Student: The target is bacterial 50S ribosomal protein L17: MKHRNGNKKLNLPTDQRLALIKQLVRNLVSNKSIKTTSARAKQASQFAEKLITIAKNDTVVNRRHAFKLINNKEFVKLLFNIASSYKERDGGYTRIIKCGLRKGDSAEMSMLELV

The starting antibody Fv, numbered sequentially along each chain, is: VH: QVQLVQSGAEVKKPGSSVKVSCKASGGIFYFFALGWVRQAPGQGLEWVGSVVSFSGTANYARKFQGRVTITADKSSNIAYMELTSLRFEDTAVYYCARLMVEINDPGTPRPVNLDNVWGQGTTVTVSS VL: QSALTQPPSASGSPGQSVTISCTGTYNDIGGDNSFSWYQQHAGKVPKLMIFEVSQRPSGVPDRFSGSKSGNTASLTVSGLQAEDEADYYCSSADYSQNIIVFGGGTKLTVL

Predicted structure:
């Protein structure tokens, strides 16, 4: 292994992983709950809570910040609308419920939902 | 809060078509999935099919394949279920409901269950 | 149509426990399929009572519980009340066809 190649890959998520997490968060906010692997649910939860924290204060700067992170105008509009209901809460906008193992590959599954 | 409001009751003749609408309010319809369920008088629940608006994917129960089309219109926040070649046995209340999905890859969600956001139902009566 | 089999009726007296069964194949219940129970009062839309075999949505009393063993899922209603009189449907996610499958329904009567 070349020392430069290993470091570069380990420090950043792949474009494919980031796209999946963005998809999960869009569906979480839209459907209020989704089922996915526990690892992906944890990552999507973290990203969703970051977005909701930004969107609690509706300013042009924060709308641009959210758009930079999620790159979808329709979703940013929905996010700021939803985030208004969390103004009185300091975190904990999502919940993860364990659903057991998927038989094919024994992946740990979870339900991710908005509180 | 998302609410689903369906179109009114319909009386149709055998061999004709019906198109039931389901309008979402309190959200952006394009970003969620919807299931269609019917219930004939005195009978149980029967799955018709689903649409996942953000992927454009629709899936139909085998019984309805070739006769049903389920679509979603992003601009109007309205989904449609169209059933063609109507028979007497298609007499039922047709419901739309919000569908929870499993997502493991981008754009390939799988139905899991219906939650507690249901339309009021649309009675379709097929009679001659 | 559906491979999910429920008894057509069940009954119990107030305060008792009643269990409604739902039997399928390995691919319906015994596998990794998501499994749910719906309650429907006459003239009303169905209500989700149990999802993912044993999870209760917010607002559903804990006297409703779900379980599975082998190819049989069960809904247990403890401390039976008059308001529990309704039709109950089991349901499975059929991942091979990407559809939802319902059982035939069980009419629960409170005596």
């Amino acid at each position: 292994m070349k020392h430069r190649n290993g470091n570069k890959k380990l420090n950043l998520p792949t474009d494919q992983r980031l796209a999946l997490i963005k998809q999960l968060v869009r569906n979480l906010v839209s459907n209020k709950s989704i089922k996915t692997t526990s690892a992906r649910a944890k990552q999507a939860s973290q990203f969703a809570e970051k977005l909701i924290t930004i969107a609690k204060n509706d300013t042009v700067v924060n709308r641009r910040h959210a758009f930079k992170l999620i790159n979808n105008k329709e979703f940013v509009k929905l996010l700021f609308n939803i985030a208004s209901s969390y103004k009185e809460r300091d975190g904990g906008y999502t919940r993860i419920i364990k659903c057991g193992l998927r038989k094919g590959d024994s992946a740990e599954m979870s339900m991710l939902e908005l509180v | 809060q998302v609410q689903l409001v369906q179109s009114g009751a319909e009386v149709k003749k055998p061999g004709s078509s019906v198109k039931v609408s389901c309008k979402a309010s309190g959200g952006i319809f394009y970003f969620f999935a919807l299931g269609w369920v019917r219930q004939a008088p005195g009978q149980g629940l029967e799955w018709v099919g689903s649409v996942v608006s953000f992927s454009g994917t629709a899936n139909y129960a085998r019984k309805f394949q070739g006769r049903v089309t389920i679509t979603a219109d992003k601009s109007s926040n309205i989904a449609y279920m169209e059933l063609t070649s109507l028979r007497f046995e298609d007499t039922a209340v047709y419901y739309c409901a919000r569908l929870m999905v499993e997502i493991n890859d981008p754009g390939t969600p799988r139905p899991v269950n219906l939650d507690n956001v249901w339309g009021q139902g649309t009675t379709v009566t097929v009679s001659s | 149509q559906s491979a999910l089999t429920q008894p057509p009726s069940a009954s119990g007296s107030p305060g008792q426990s009643v269990t409604i069964s739902c039997t399928g194949t390995y691919n319906d219940i015994g596998g990794d399929n998501s499994f749910s129970w719906y309650q429907q009062h006459a003239g009303k839309v169905p209500k989700l009572m149990i999802f993912e075999v044993s999870q209760r949505p917010s607002g559903v009393p804990d006297r409703f519980s779900g379980s599975k063993s082998g190819n049989t899922a069960s809904l247990t209603v403890s401390g039976l009340q008059a308001e529990d009189e309704a039709d109950y449907y089991c349901s499975s996610a059929d991942y091979s066809q990407n559809i939802i499958v319902f059982g035939g329904g069980t009419k629960l009567t409170v005596l």

Tutor: Every structure, gain, loss and tie here is a computational estimate, not a measurement.

Student: Heavy Glu102 salt-bridges target Arg102, while heavy Asp105 and Pro106 graze target Leu20. Would you expect heavy E102N, D105W and P106I to destabilise the complex?

Tutor: Yes, it is likely destabilised severely, and no reliable pose emerges. Removing two acids near target arginines may contribute.

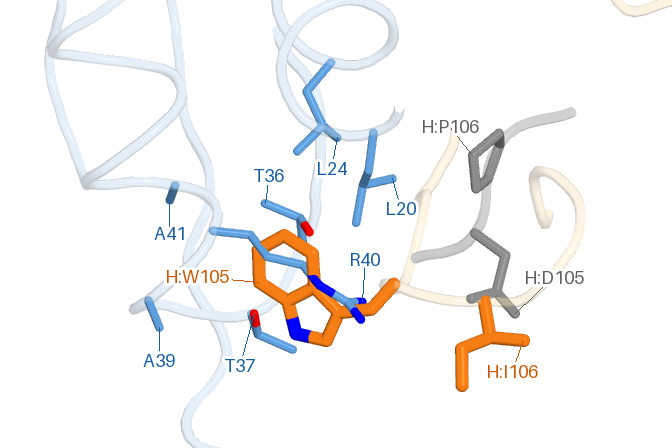
Heavy D105W and P106I are overlaid on the earlier pose near target Leu20 and Arg40, with old side chains gray, new ones orange and target residues blue. Dashes in these pictures mark polar contacts in a single prediction; a bond that most other predictions lack is treated as absent in the text.

Student: Heavy Asn104 has a backbone hydrogen bond with target Arg40, and light Asp32 brushes target Arg102 and Lys103. Tell me if heavy N104H with light D32N compromises binding.

Tutor: Yes, predicted binding is compromised. The histidine only skims both arginines and light Asn32 makes no lasting contact, so the lost hydrogen bond may matter.

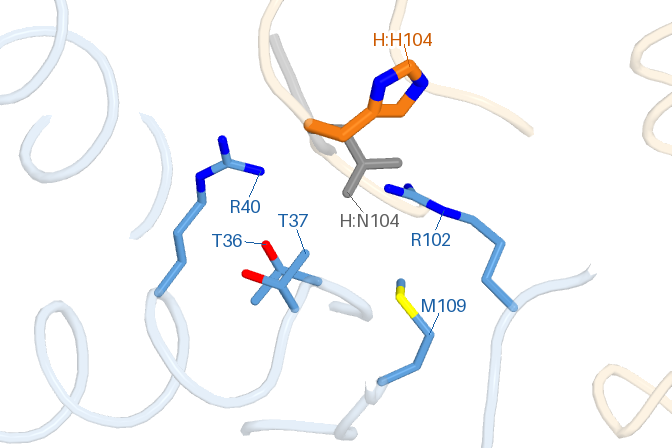
Heavy N104H is shown with target Arg40 and Arg102.

Student: Heavy Leu99 and Gly107 hardly reach the target, while light Glu52 salt-bridges target Lys35. What's the binding outcome of heavy L99N and G107A with light E52Y?

Tutor: A large predicted reduction, with no dependable pose. Replacing the lysine's charge partner with a bulky neutral ring is one plausible cause.

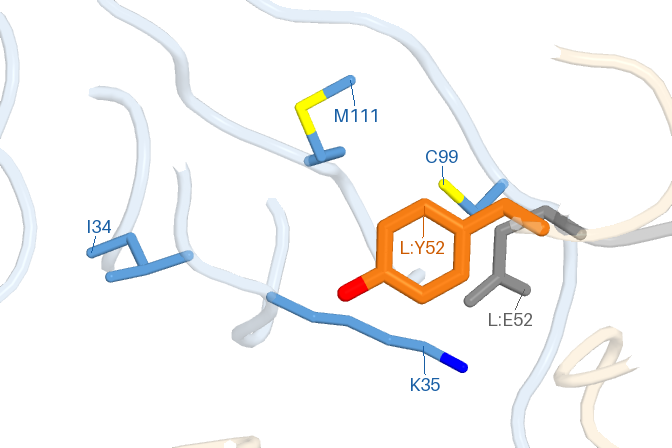
Light E52Y is shown with target Lys35 and Cys99.

Student: Heavy Asn104 bonds to target Arg40, and light Gln55 rests on target Ile97. Do heavy N104D and light Q55L undermine what the starting design does well?

Tutor: No, they are predicted to build on it, and this variant becomes the reference. Heavy Asp104 trades that bond for a salt bridge to target Arg102, and leucine gives Ile97 a nonpolar partner. Either could help.

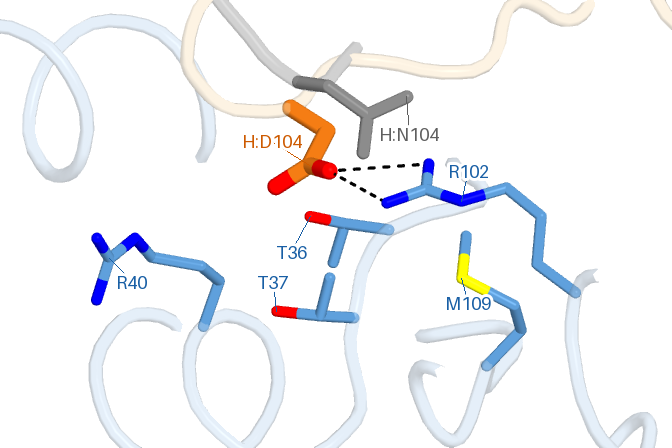
Heavy N104D appears beside target Arg40 and Arg102.

Student: Heavy Ile28 grazes target Glu74, and heavy Leu99 has a backbone hydrogen bond with target Asn31. Any binding benefit from heavy I28V and L99A?

Tutor: No predicted benefit, no harm, so the reference stays. The valine packs against target Glu74 and Leu78 while the alanine loses contact, perhaps an even trade.

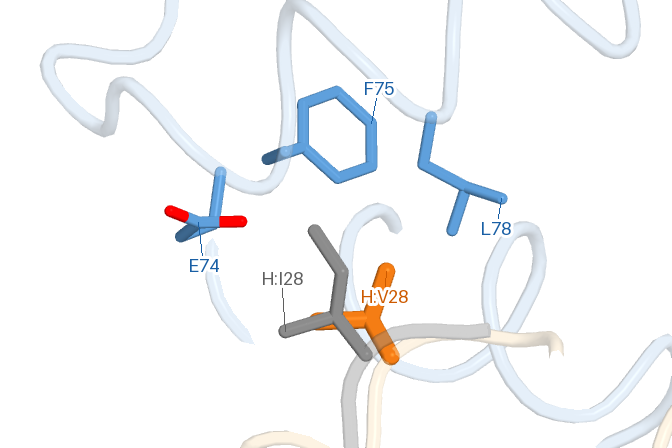
Heavy I28V appears beside target Glu74 and Leu78.

Student: Heavy Met100 lies against target Ser33, heavy Asp104 pairs with target Arg102, and heavy Asp105 skims target Leu20. I need a binder at least as good as the reference. Do heavy M100D, D104H and D105Q clear that bar?

Tutor: No, the prediction falls far short, without a trustworthy pose. Losing the salt bridge and putting a charge where methionine packed could both be costly.

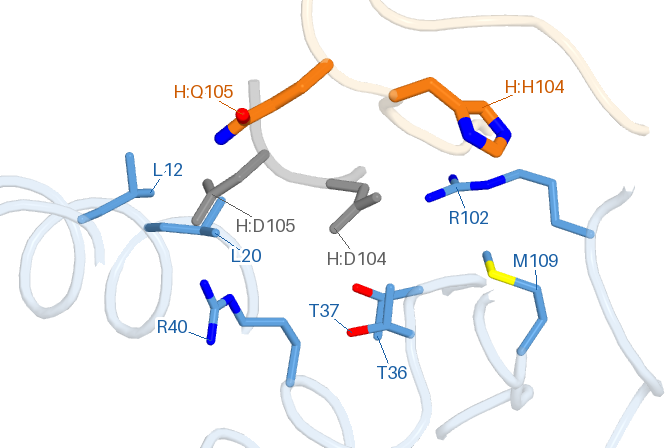
Heavy D104H and D105Q are overlaid on the earlier pose near target Leu20 and Arg102.

Student: Heavy Phe31 and Phe32 together cover target Ser30, Asn31, Asn72 and Phe75. Would you expect heavy F31W and F32Q, plus D104H at the salt bridge, to destabilise the complex?

Tutor: Yes, it is likely destabilised. Tryptophan makes only glancing contacts, glutamine meets target Ser30, and histidine hydrogen-bonds to target Arg40 and Arg102. These probably cannot replace aromatic packing and a charge pair.

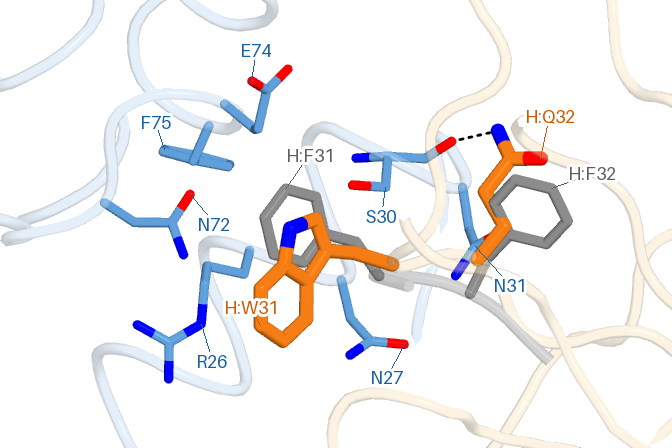
Heavy F31W and F32Q are drawn with target Ser30, Asn31 and Phe75.

Student: Heavy Ile103 nestles among target Gln23, Leu24, Asn27 and Ile34, beside the salt-bridging heavy Asp104. Tell me if heavy I103N with D104P compromises binding.

Tutor: Yes, predicted binding is badly compromised, and the pose is uncertain. Asparagine may be too polar here, while proline removes the charge and could distort the loop.

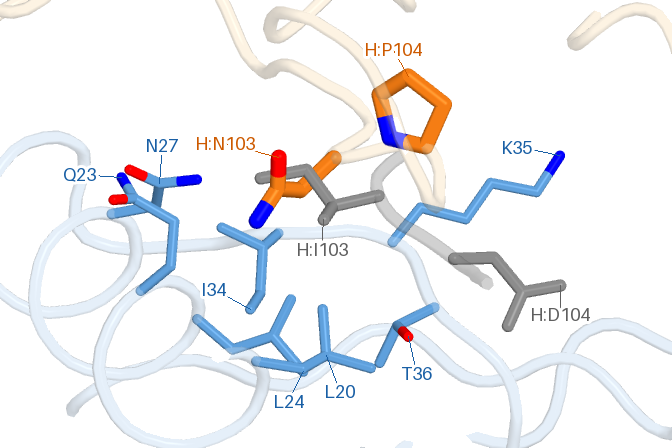
Heavy I103N and D104P are drawn with target Leu24, Ile34 and Lys35.

Student: Heavy Ile103 fills that same niche, and heavy Phe31 and Phe32 lie against target Ser30 and Asn31. What's the binding outcome of heavy F31Y, F32E and I103S?

Tutor: A large computed reduction. Serine keeps the backbone bonds to target Lys35 and Thr36 but loses the packing, and tyrosine hardly engages. The glutamate's new salt bridge to target Arg26 apparently cannot compensate.

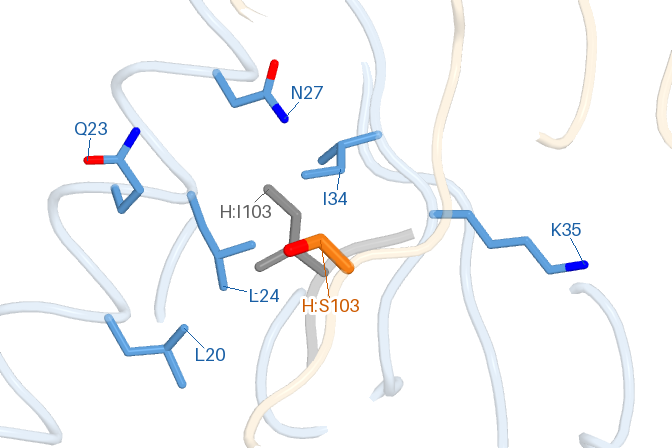
Heavy I103S is shown among target Gln23, Leu24 and Ile34.

Student: Heavy Phe54 touches target Gln23, as does heavy Ile103, and heavy Phe31 meets target Phe75. Do heavy F31W, F54G and I103V undermine what the reference does well?

Tutor: Yes, they are predicted to undermine it. Valine holds target Leu24 and Ile34 but not Gln23 or Asn27, glycine loses contact, and tryptophan again sits loosely. Thinner packing is the likely cost.

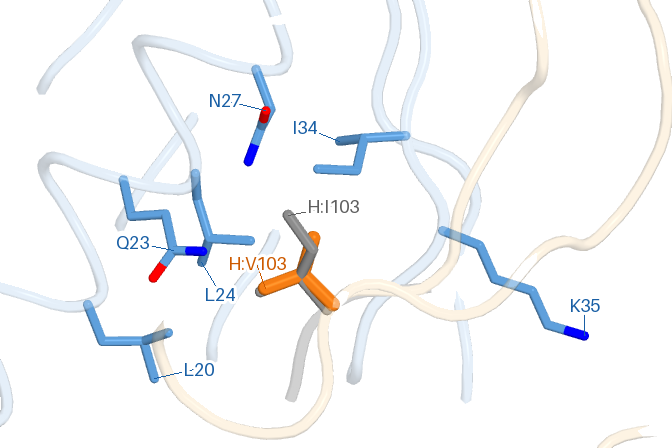
Heavy I103V is shown among target Leu24, Asn27 and Ile34.

Student: Heavy Val101 pairs backbones with target Lys35, light Tyr95 brushes that lysine, and heavy Ser53 has no stable contact. Any benefit from heavy S53V and V101Q with light Y95F?

Tutor: Yes, a predicted benefit, and all three join the reference. Glutamine keeps the backbone pairing and adds a hydrogen bond to target Asn27. The other two make no lasting contact, so its longer polar side chain is the likeliest contributor, though no variant isolates it.

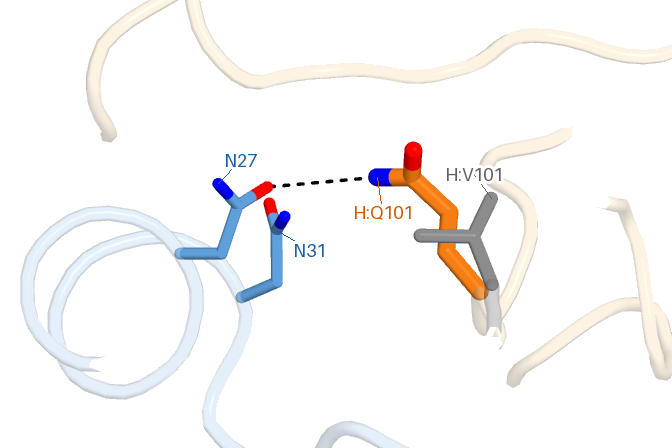
Heavy V101Q appears with target Asn27 and Asn31.

Student: Heavy Glu102 bridges to target Arg102, light Ser34 hydrogen-bonds to target Lys35, and light Phe51 rests on target Met111. Does heavy E102P with light S34Y and F51Y at least match the reference?

Tutor: No, it is predicted to fall far short, with no settled pose. Proline may disturb the neighbouring backbone pairing, and light Tyr34 may crowd the lysine.

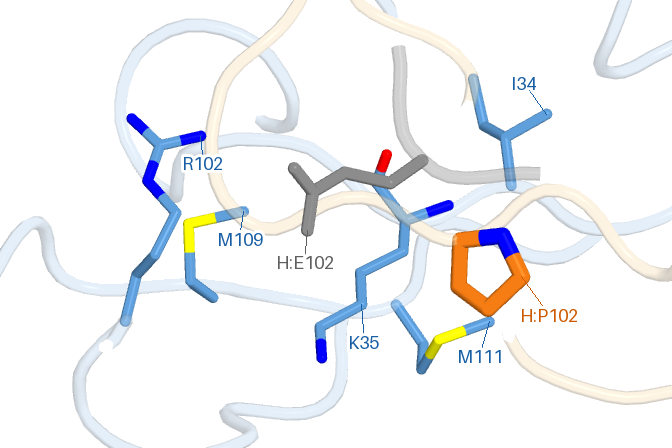
Heavy E102P is overlaid on the earlier pose near target Lys35 and Arg102.

Student: Heavy Ile28 contacts target Ser30, Glu74, Phe75 and Leu78, heavy Tyr30 has no steady partner, and light Asp32 grazes target Lys103. Would you expect heavy I28V and Y30E with light D32N to destabilise the complex?

Tutor: No, it is likely stabilised, making this the reference. Valine keeps target Glu74 and Leu78, glutamate hydrogen-bonds to target Asn72, and asparagine disengages. Heavy Asp104 also gains a salt bridge to target Arg40. The added polar bonds may explain the gain.

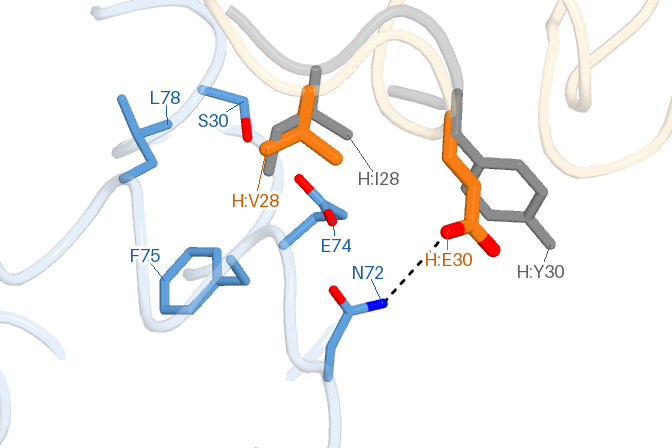
Heavy I28V and Y30E appear with target Asn72, Glu74 and Leu78.

Student: Heavy Phe54, heavy Thr57 and light Phe95 now lack stable target contacts. Tell me if heavy F54M and T57R with light F95Y compromise binding.

Tutor: No, predicted binding is intact, and the reference stands. Only the tyrosine reaches the target, brushing Lys35. The new bonds to target Asn72 and Arg40 disappear, which cautions against crediting them too much.

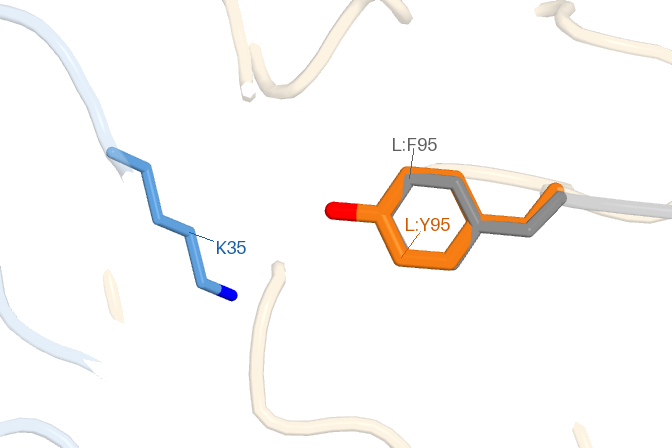
Light F95Y is drawn beside target Lys35.

Student: Heavy Met100 now leans on target Met111, while light Phe95 stays clear. What's the binding outcome of heavy M100I with light F95Y?

Tutor: No meaningful predicted shift, so neither is kept. Isoleucine packs against target Ser33 instead, and tyrosine skims target Lys35. Another hydrophobic side chain seems tolerable here.

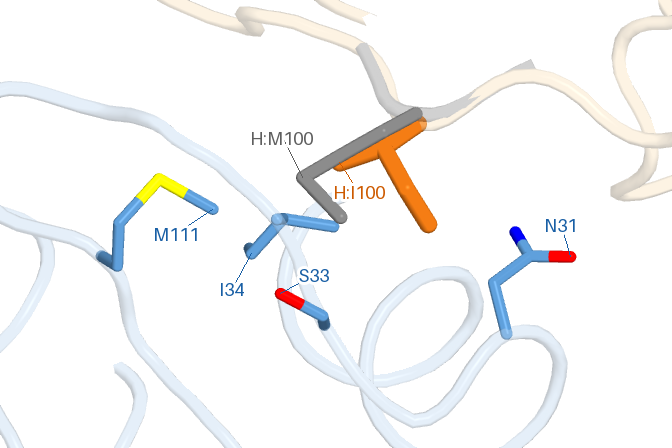
Heavy M100I is drawn with target Ser33 and Met111.

Student: Heavy Gln101 bonds to target Asn27, heavy Glu102 to target Arg102, and light Asn27 to target Lys103. Do heavy Q101E and E102Y with light N27E undermine the reference?

Tutor: Yes, severely, in the prediction. Neither new glutamate keeps its predecessor's side-chain hydrogen bond, and tyrosine offers target Arg102 a hydrogen bond in place of a salt bridge. Acidic groups apparently need precise placement.

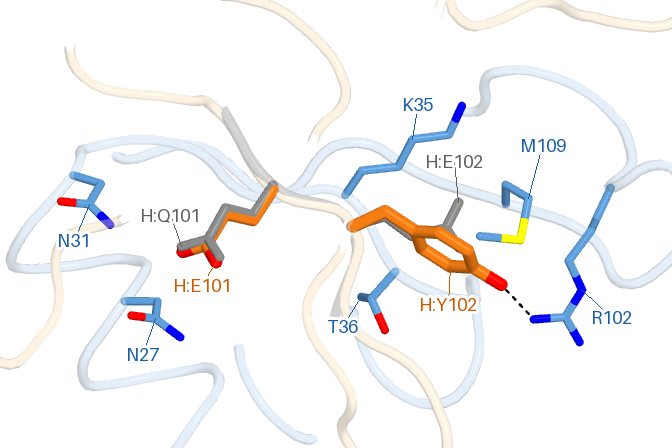
Heavy Q101E and E102Y are shown with target Asn27, Lys35 and Arg102.

Student: Heavy Gly27 grazes target Leu78, and light Ser34 hydrogen-bonds to target Lys35. Any benefit from heavy G27P with light S34R?

Tutor: None. The pair is a large predicted liability. Proline packs against Leu78, but arginine puts positive charge beside Lys35, and heavy Glu30 ends up near target Glu74. Repulsion plausibly outweighs the packing.

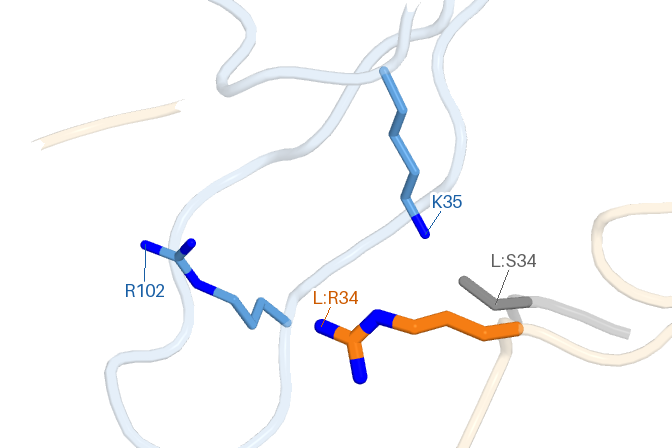
Light S34R is shown with target Lys35 and Arg102.

Student: Which design is best overall?

Tutor: The one carrying heavy I28V, Y30E, S53V, V101Q and N104D with light D32N, Q55L and Y95F. It is predicted to bind far better than the start, with a confidently modelled interface: VH: QVQLVQSGAEVKKPGSSVKVSCKASGGVFEFFALGWVRQAPGQGLEWVGSVVVFSGTANYARKFQGRVTITADKSSNIAYMELTSLRFEDTAVYYCARLMQEIDDPGTPRPVNLDNVWGQGTTVTVSS VL: QSALTQPPSASGSPGQSVTISCTGTYNDIGGNNSFSWYQQHAGKVPKLMIFEVSLRPSGVPDRFSGSKSGNTASLTVSGLQAEDEADYYCSSADFSQNIIVFGGGTKLTVL

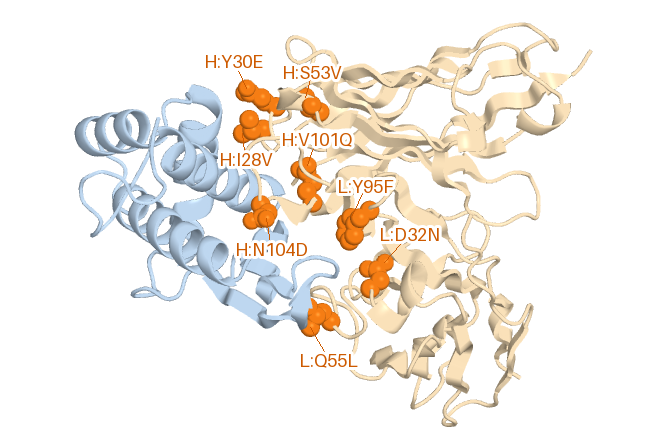
The whole complex shows the target in pale blue and the binder in pale orange, with side chains changed from the start as orange spheres.

Student: What does this target want from a binder?

Tutor: The predictions favor a heavy CDR3 whose positions 101 and 103 pair backbones with target Lys35. Heavy Gln101 reaches target Asn27, heavy Ile103 supplies hydrophobic bulk against target Leu24, and acids at heavy 102 and 104 meet target Arg102, the latter also reaching Arg40.

Around that loop, they favor phenylalanine at heavy 31, nonpolar side chains at heavy 28, heavy 100 and light 55, and light Glu52 and Ser34 beside target Lys35.

They disfavor smaller or polar residues at heavy 103, larger rings at heavy 31, histidine at heavy 104, proline at heavy 102 or 104, and positive charge near target Lys35. Because every variant combines edits, each single-position preference remains an inference.